The target is a putative Se/S carrier protein-like domain-containing protein from Bacillota.

Target sequence: MQKIQHYVLFPNHDNGMRLYKELKNLGVRATIAPTPRAASKCCGISLLVEEKDLDVIRECIAEHEIEILEIVEIERDINPNRDKYC

Starting minibinder: SLLKQAYLKEFRKELAEILIIRKEFKRRIAKVKDPEKKDILKKLFKALIEASNEFGRDINEVANGRGDIADLFGELKGIQNTMAYIRKLFAQ

Modelled complex:
Amino acid sequence: MQKIQHYVLFPNHDNGMRLYKELKNLGVRATIAPTPRAASKCCGISLLVEEKDLDVIRECIAEHEIEILEIVEIERDINPNRDKYC
Amino acid sequence: SLLKQAYLKEFRKELAEILIIRKEFKRRIAKVKDPEKKDILKKLFKALIEASNEFGRDINEVANGRGDIADLFGELKGIQNTMAYIRKLFAQ
Repeated sequence: MQKIQHYVLFPNHDNGMRLYKELKNLGVRATIAPTPRAASKCCGISLLVEEKDLDVIRECIAEHEIEILEIVEIERDINPNRDKYC
Repeated sequence: SLLKQAYLKEFRKELAEILIIRKEFKRRIAKVKDPEKKDILKKLFKALIEASNEFGRDINEVANGRGDIADLFGELKGIQNTMAYIRKLFAQ
């Protein structure tokens, strides 16, 4: 249960999938998730990542010249039913 | 307002189309043979399901005076973009 979640936002799906593959190769956990509602001008998917990995993730983004919009913090878990599949 | 109700009716129509497309995608993903491609499609499909379920809930919230109708436009656009990307992967 996390109260602060970190999402990497992308201008398009191709950049998101590129980062996802690179993080998988590094053994860094990343979850393909919908773009959080508060984010605008996004492609519809984002990567949910863990705070402990942010430095490695930023290094990976820079090394592979992956385009991102930003990394946002989203507070969650006041009502877990709102965050689940129906 | 009448304008708000017209937008909500249109969003519900879009949601109904999205739900039909989800059924199509589930059937097509089940037939994918390449395990790497199938895994990526399953993860994108899970994100599509999460986004469209949230869209349905948010339509209802806006209809009940909670939430911002402007957010529904962005949610719909993101869902449409993700569906288009999944179709692109099917074609490869």

All structures and outcomes here were computed, not measured.

## Round 1: positions 43, 58 and 85

K43W, D58W and Y85S on the binder sent predicted binding far below that of the starting design. K43 had rested against target Y20 and I32, D58 had formed a salt bridge with target R37, and Y85 had met target H13, D14 and M17. The variant could not be placed reliably, so the damage could not be traced to one mutation.

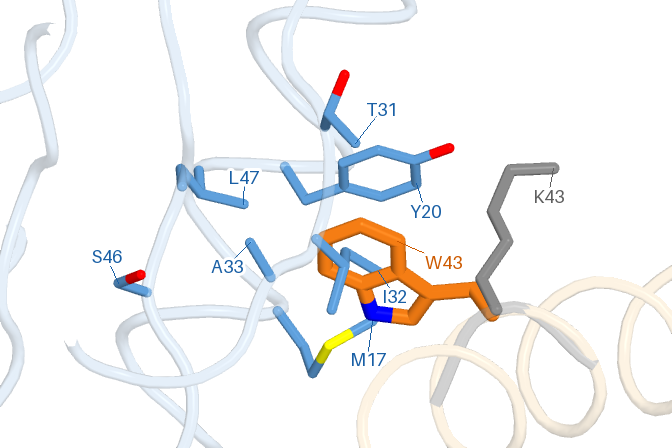
K43W laid onto the earlier pose near target Y20 and I32, with the old side chain gray, the new one orange and target residues blue. These views use one predicted model apiece and draw its polar contacts as dashes; the text follows the consensus of the predictions, so the two can differ.

## Round 2: positions 46, 50 and 74

Once K46R, E50L and G74T were made, the binder was predicted to grip more tightly, and this became the working design. L50 kept the contact with target P34, whose nonpolar ring plausibly suits leucine. R46 now brushed target T31 and I32, and T74 grazed target K41. Elsewhere, binder L44, E75 and N81 picked up target I45, C86 and the C42 backbone, respectively. No single mutation could take the credit.

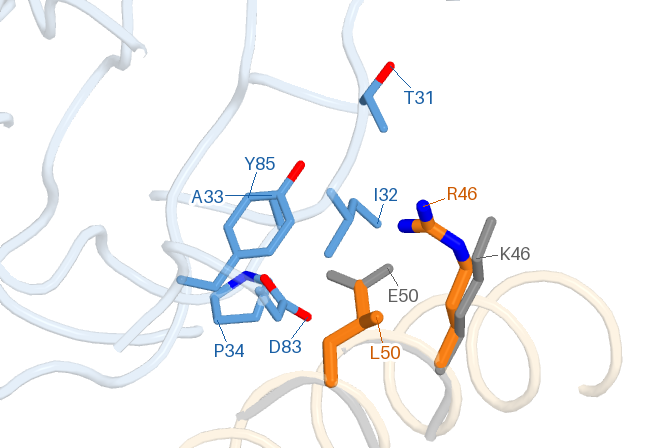
E50L and K46R beside target T31, I32 and P34.

## Round 3: positions 50, 75 and 82

According to the prediction, the L50Y, E75M and T82Q variant bound worse than the working design. Y50 kept target P34 and reached the target's own Y85, but M75 let go of target C86. In helix 3, Q82 traded a hydrogen bond to target H13 for packing against target G44 and I45, perhaps a poor exchange.

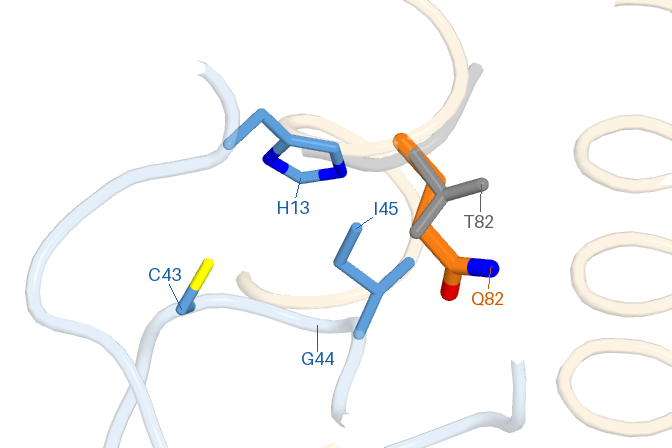
T82Q near target H13, G44 and I45.

## Round 4: positions 51 and 90

With A51G and F90L, the modelled interaction suffered. Without its methyl group, binder position 51 only grazed target P34, and binder A47 also lost that proline. Position 90 had no stable target contact either way, so any effect there was presumably indirect. Either mutation could have been responsible.

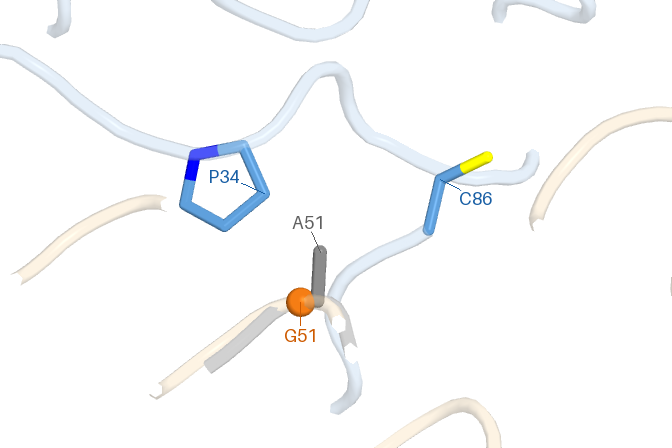
A51G beside target P34 and C86.

## Round 5: positions 50, 58 and 81

L50V, D58Q and N81I brought predicted binding down sharply, leaving no dependable pose. L50 had covered target P34, D58 had paired with target R37, and N81 had hydrogen-bonded to the backbone of target C42. Glutamine lacks the charge for that salt bridge and isoleucine has no polar side-chain group, which may both have mattered.

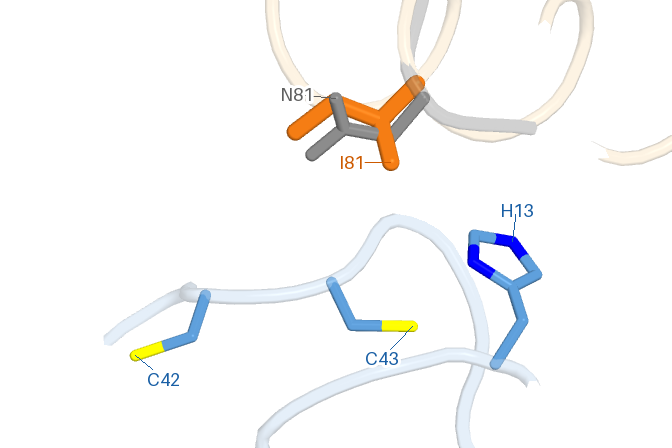
N81I near target H13, C42 and C43.

## Round 6: positions 50, 51 and 75

After L50E, A51G and E75Q, the binder was expected to hold about as tightly as the working design, which was retained. E50 still lay against target P34, G51 hardly reached it, and Q75 lost target C86. New packing of binder A47 on target I32 and binder D58 on target R37 may have compensated. Leucine at 50 thus looked dispensable.

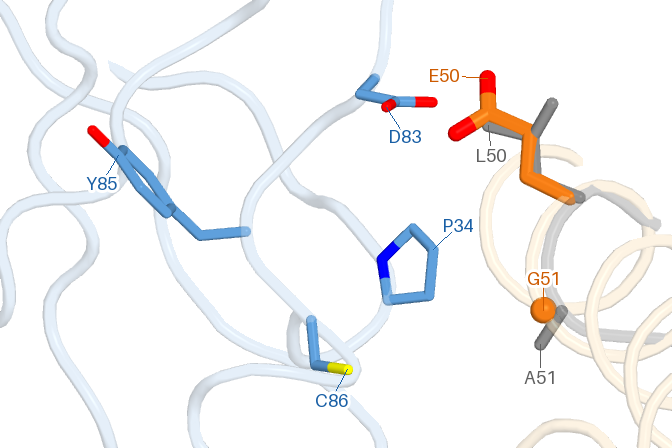
L50E and A51G around target P34.

## Round 7: positions 43, 78 and 82

The K43V, G78T and T82H variant was predicted to bind worse. V43 preserved the packing against target Y20 and I32, and H82 still hydrogen-bonded to target H13. T78 put a side chain where glycine had skimmed target C42, C43 and G44, and binder N81 lost its bond to that loop. Crowding there was one possible cause.

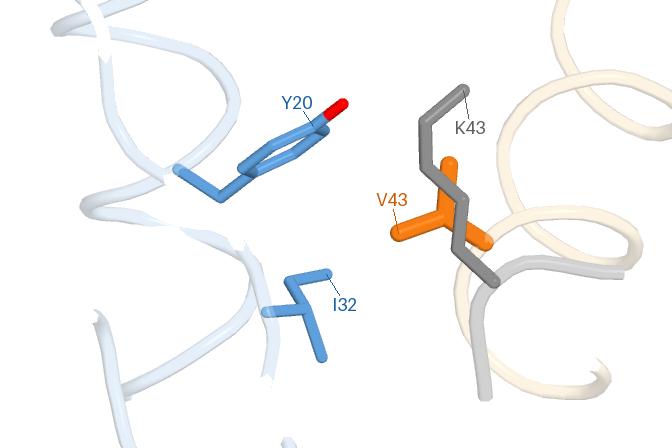
K43V against target Y20 and I32.

## Round 8: positions 44, 61 and 85

With L44F, E61Q and Y85A, the computed interaction suffered badly, and no trustworthy pose emerged. E61 had been peripheral, but L44 had leaned on target M17 and I45, and Y85 on target H13 and M17. Enlarging one side chain while truncating the other probably spoiled the fit around that methionine.

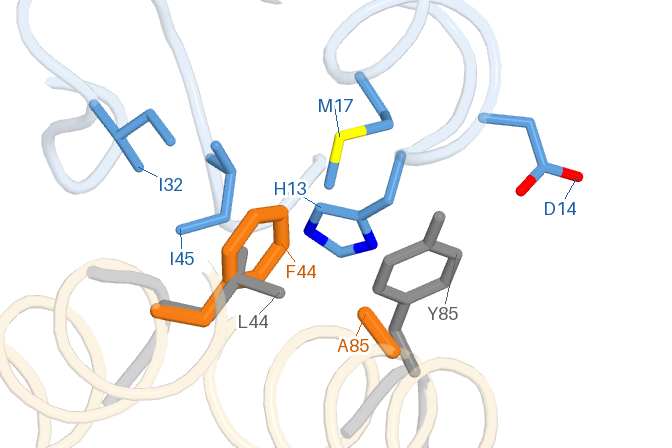
L44F and Y85A around target H13, M17 and I45.

## Round 9: positions 2 and 21

L2M and I21T left predicted binding flat and were not kept. Neither helix 1 position engaged the target before or after. Binder N81 lost its hydrogen bond to target C42, suggesting that this bond contributed little.

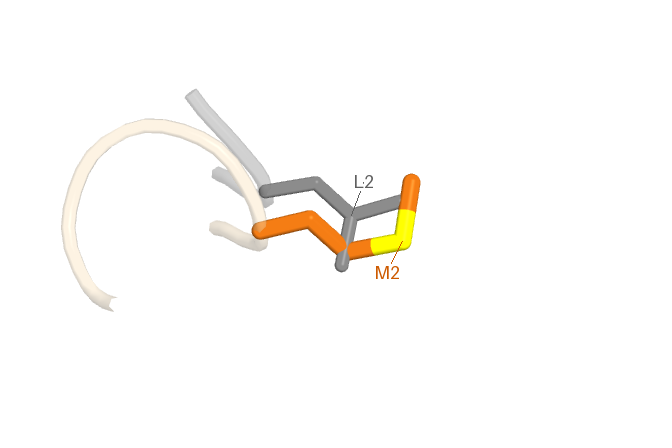
L2M, with no target residue close enough to draw.

## Round 10: positions 55, 57 and 78

Once F55W, R57Y and G78V were made, the modelled grip became far looser. W55 did not engage the target, Y57 settled against target R82, and V78 pressed on target G44. Other contacts formed, but packing on target I45, P34 and C86 by binder L44, A47 and E75 was lost. As in round 7, a branched residue at 78 may have fitted poorly, though tryptophan could also have strained the binder's fold.

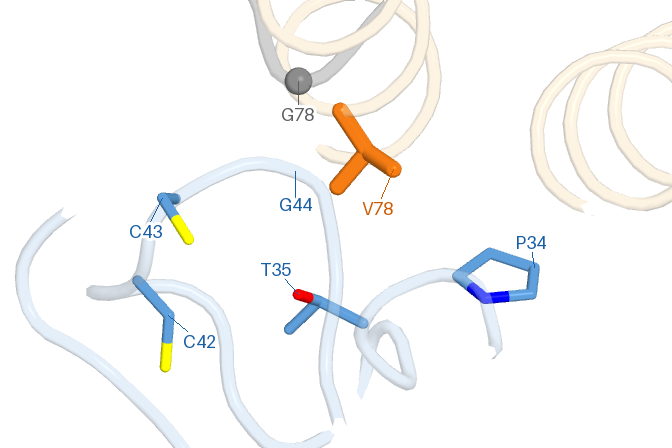
G78V beside target C42, C43 and G44.

## Round 11: positions 44, 50 and 85

The prediction had the L44M, L50N and Y85L variant binding far worse, with its placement uncertain. N50 brought a polar amide to the position facing target P34, and both binder residues changed beside target M17 in round 8 were altered again. Leucine is hydrophobic, but lacks tyrosine's ring and its means of hydrogen-bonding to target D14, a possible source of the loss.

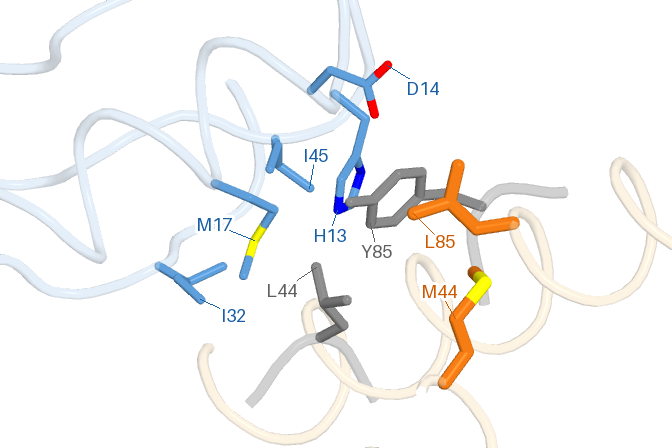
Y85L and L44M near target H13, D14, M17 and I45.

## Round 12: positions 61 and 75

With E61D and E75K, the predicted interaction was essentially unaffected, and the working design stood. D61 lost a faint contact with target R82, while K75 left target C86 and brushed target T35. Even a charge reversal seemed tolerable at 75.

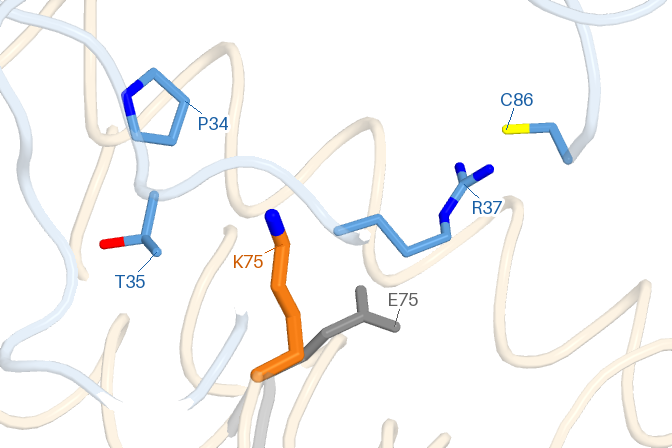
E75K near target T35 and C86.

## Round 13: positions 21, 51 and 75

I21T, A51G and E75K raised predicted binding, and all three entered the working design. T21 stayed off the interface, G51 eased away from target P34, and K75 exchanged target C86 for a light touch on target T35. Binder A47 shifted from target P34 to I32. Each mutation had already appeared in a neutral or weaker variant, and the contacts did not explain why this combination helped.

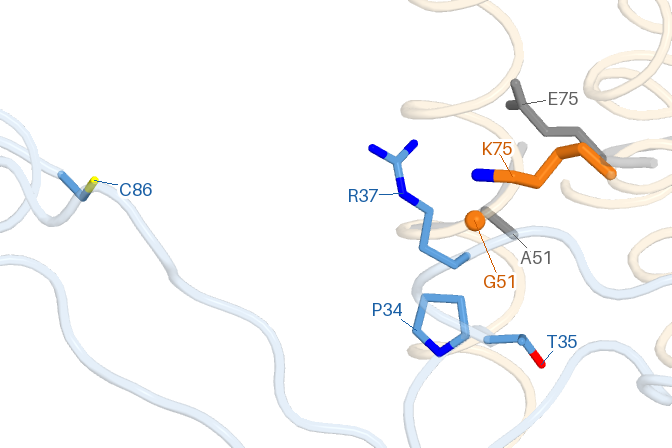
E75K and A51G near target P34, T35 and C86.

## Round 14: positions 39 and 71

After D39P and D71N, the computed grip was about the same, and neither was adopted. P39 gave up a marginal contact with target K24, and N71 no longer rested on target A38. Neither contact appeared to bear much load in this design.

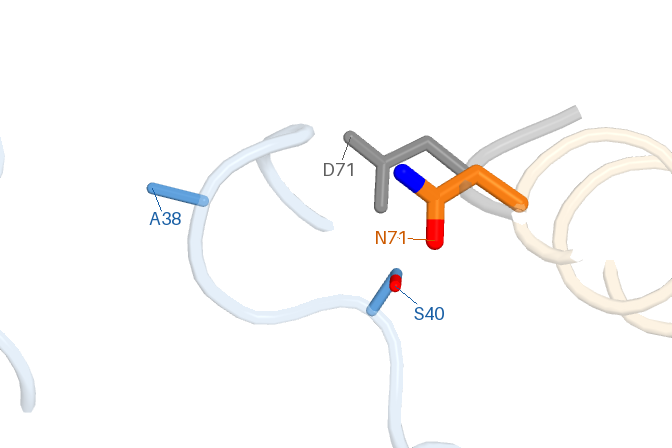
D71N near target A38 and S40.

## Round 15: positions 40, 44 and 46

The I40T, L44M and R46V variant was predicted to bind far worse. In helix 2, I40 had covered target M17 and Y20, whereas the smaller, more polar threonine scarcely reached the methionine. M44 moved from target M17 to I32 and I45, and V46 lost light contacts with target T31 and I32. Uncovering the hydrophobic patch around target M17 seemed the likeliest cost.

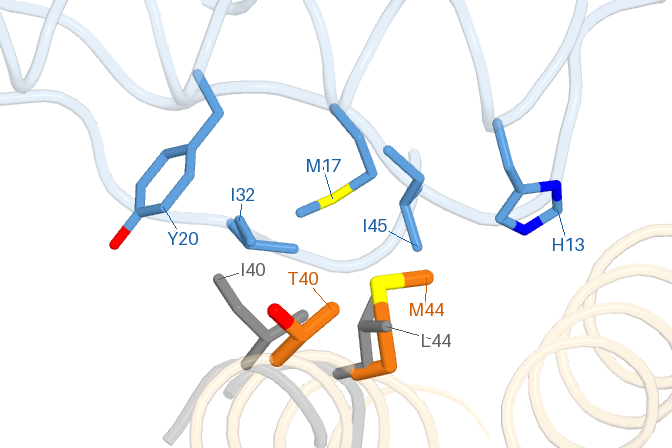
L44M and I40T among target M17, Y20, I32 and I45.

## Round 16: positions 81 and 85

With N81W and Y85T, the modelled interaction suffered heavily. Both new side chains met target H13, T85 with a hydrogen bond, but position 85 no longer reached target M17. The binder shifted, separating its A47 from target I32 and A33 and breaking its T82 bond to target H13. The new contacts apparently could not replace the old arrangement.

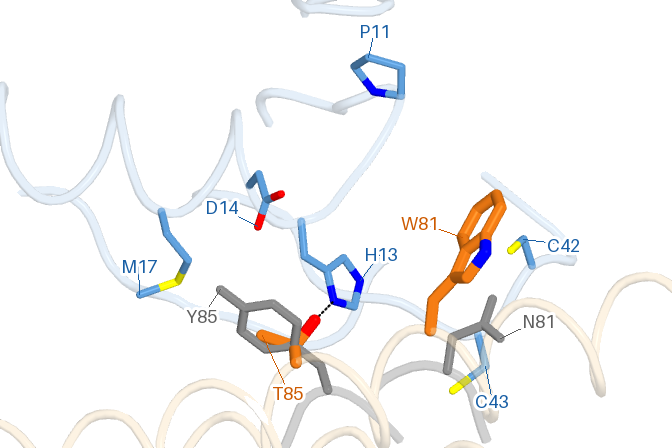
Y85T and N81W around target H13 and M17.

## Round 17: positions 50, 75 and 85

L50Y, K75R and Y85Q cut predicted binding steeply and gave no credible pose. L50 had sat on target P34, and K75 had only skimmed target T35. Losing the ring against target H13 and M17 was the main suspect, since every variant lacking binder Y85 had fared far worse, though always alongside other mutations.

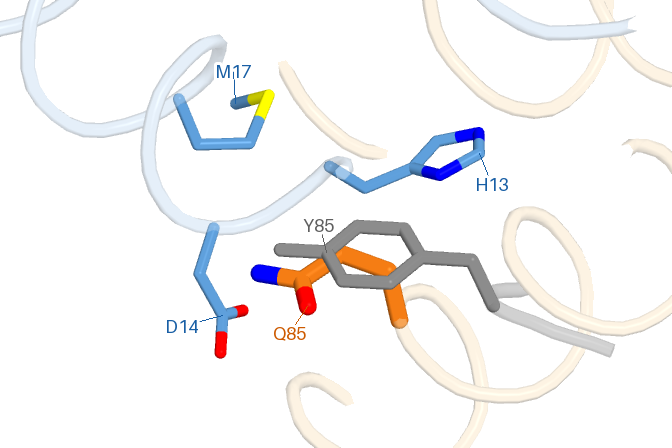
Y85Q beside target H13, D14 and M17.

## Round 18: positions 18 and 45

Once I18V and F45L were made, the binder was predicted to hold more tightly, and both were kept. Neither position 18 in helix 1 nor 45 in helix 2 had a stable target contact before or after. Smaller side chains may have adjusted the packing between helices, but the contacts offered no explanation.

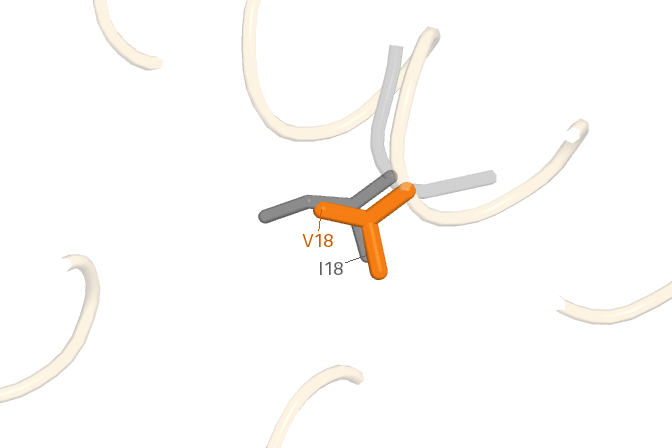
I18V, with no target residue near enough to show.

## What the target wants

The round 18 design was the best overall, with predicted binding far better than the start and a confidently modelled interface. It carried I18V, I21T, F45L, K46R, E50L, A51G, G74T and E75K.

Final sequence: SLLKQAYLKEFRKELAEVLITRKEFKRRIAKVKDPEKKDILKKLLRALILGSNEFGRDINEVANGRGDIADLFTKLKGIQNTMAYIRKLFAQ

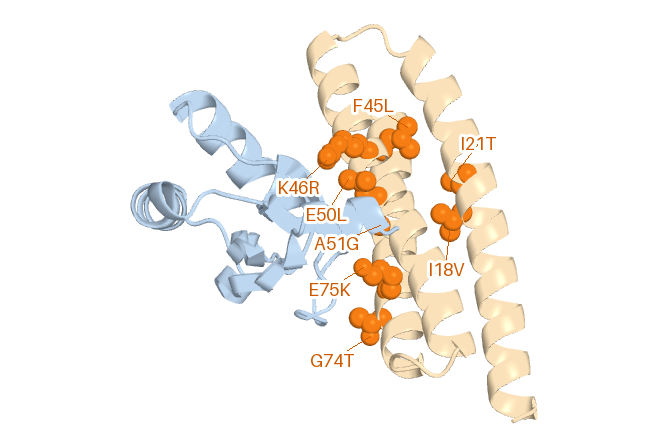
The final complex, with the target pale blue, the binder pale orange and side chains that differ from the start as orange spheres.

The predictions favored hydrophobic cover for target M17 and Y20, supplied by binder I40 and by Y85, which also met target H13 and hydrogen-bonded to target D14. Along target I32, A33 and P34, they favored the binder's long K43 side chain, small A47 and L50, although glutamate at 50 was tolerated. Around this core, binder T82 hydrogen-bonded to target H13, T74 rested on target S40, and binder D39, D58 and K88 paired with the opposite charges of target K24, R37 and D14.

The predictions disfavored variants that replaced binder Y85, I40, L44 or T82, removed the charge at 58, put a large hydrophobic residue at 81, or placed a branched side chain at G78 beside the target loop. Binder positions 39, 61, 71 and 75 were more forgiving, and changes away from the interface could help. Because mutations always came in groups, each of these preferences remains an inference.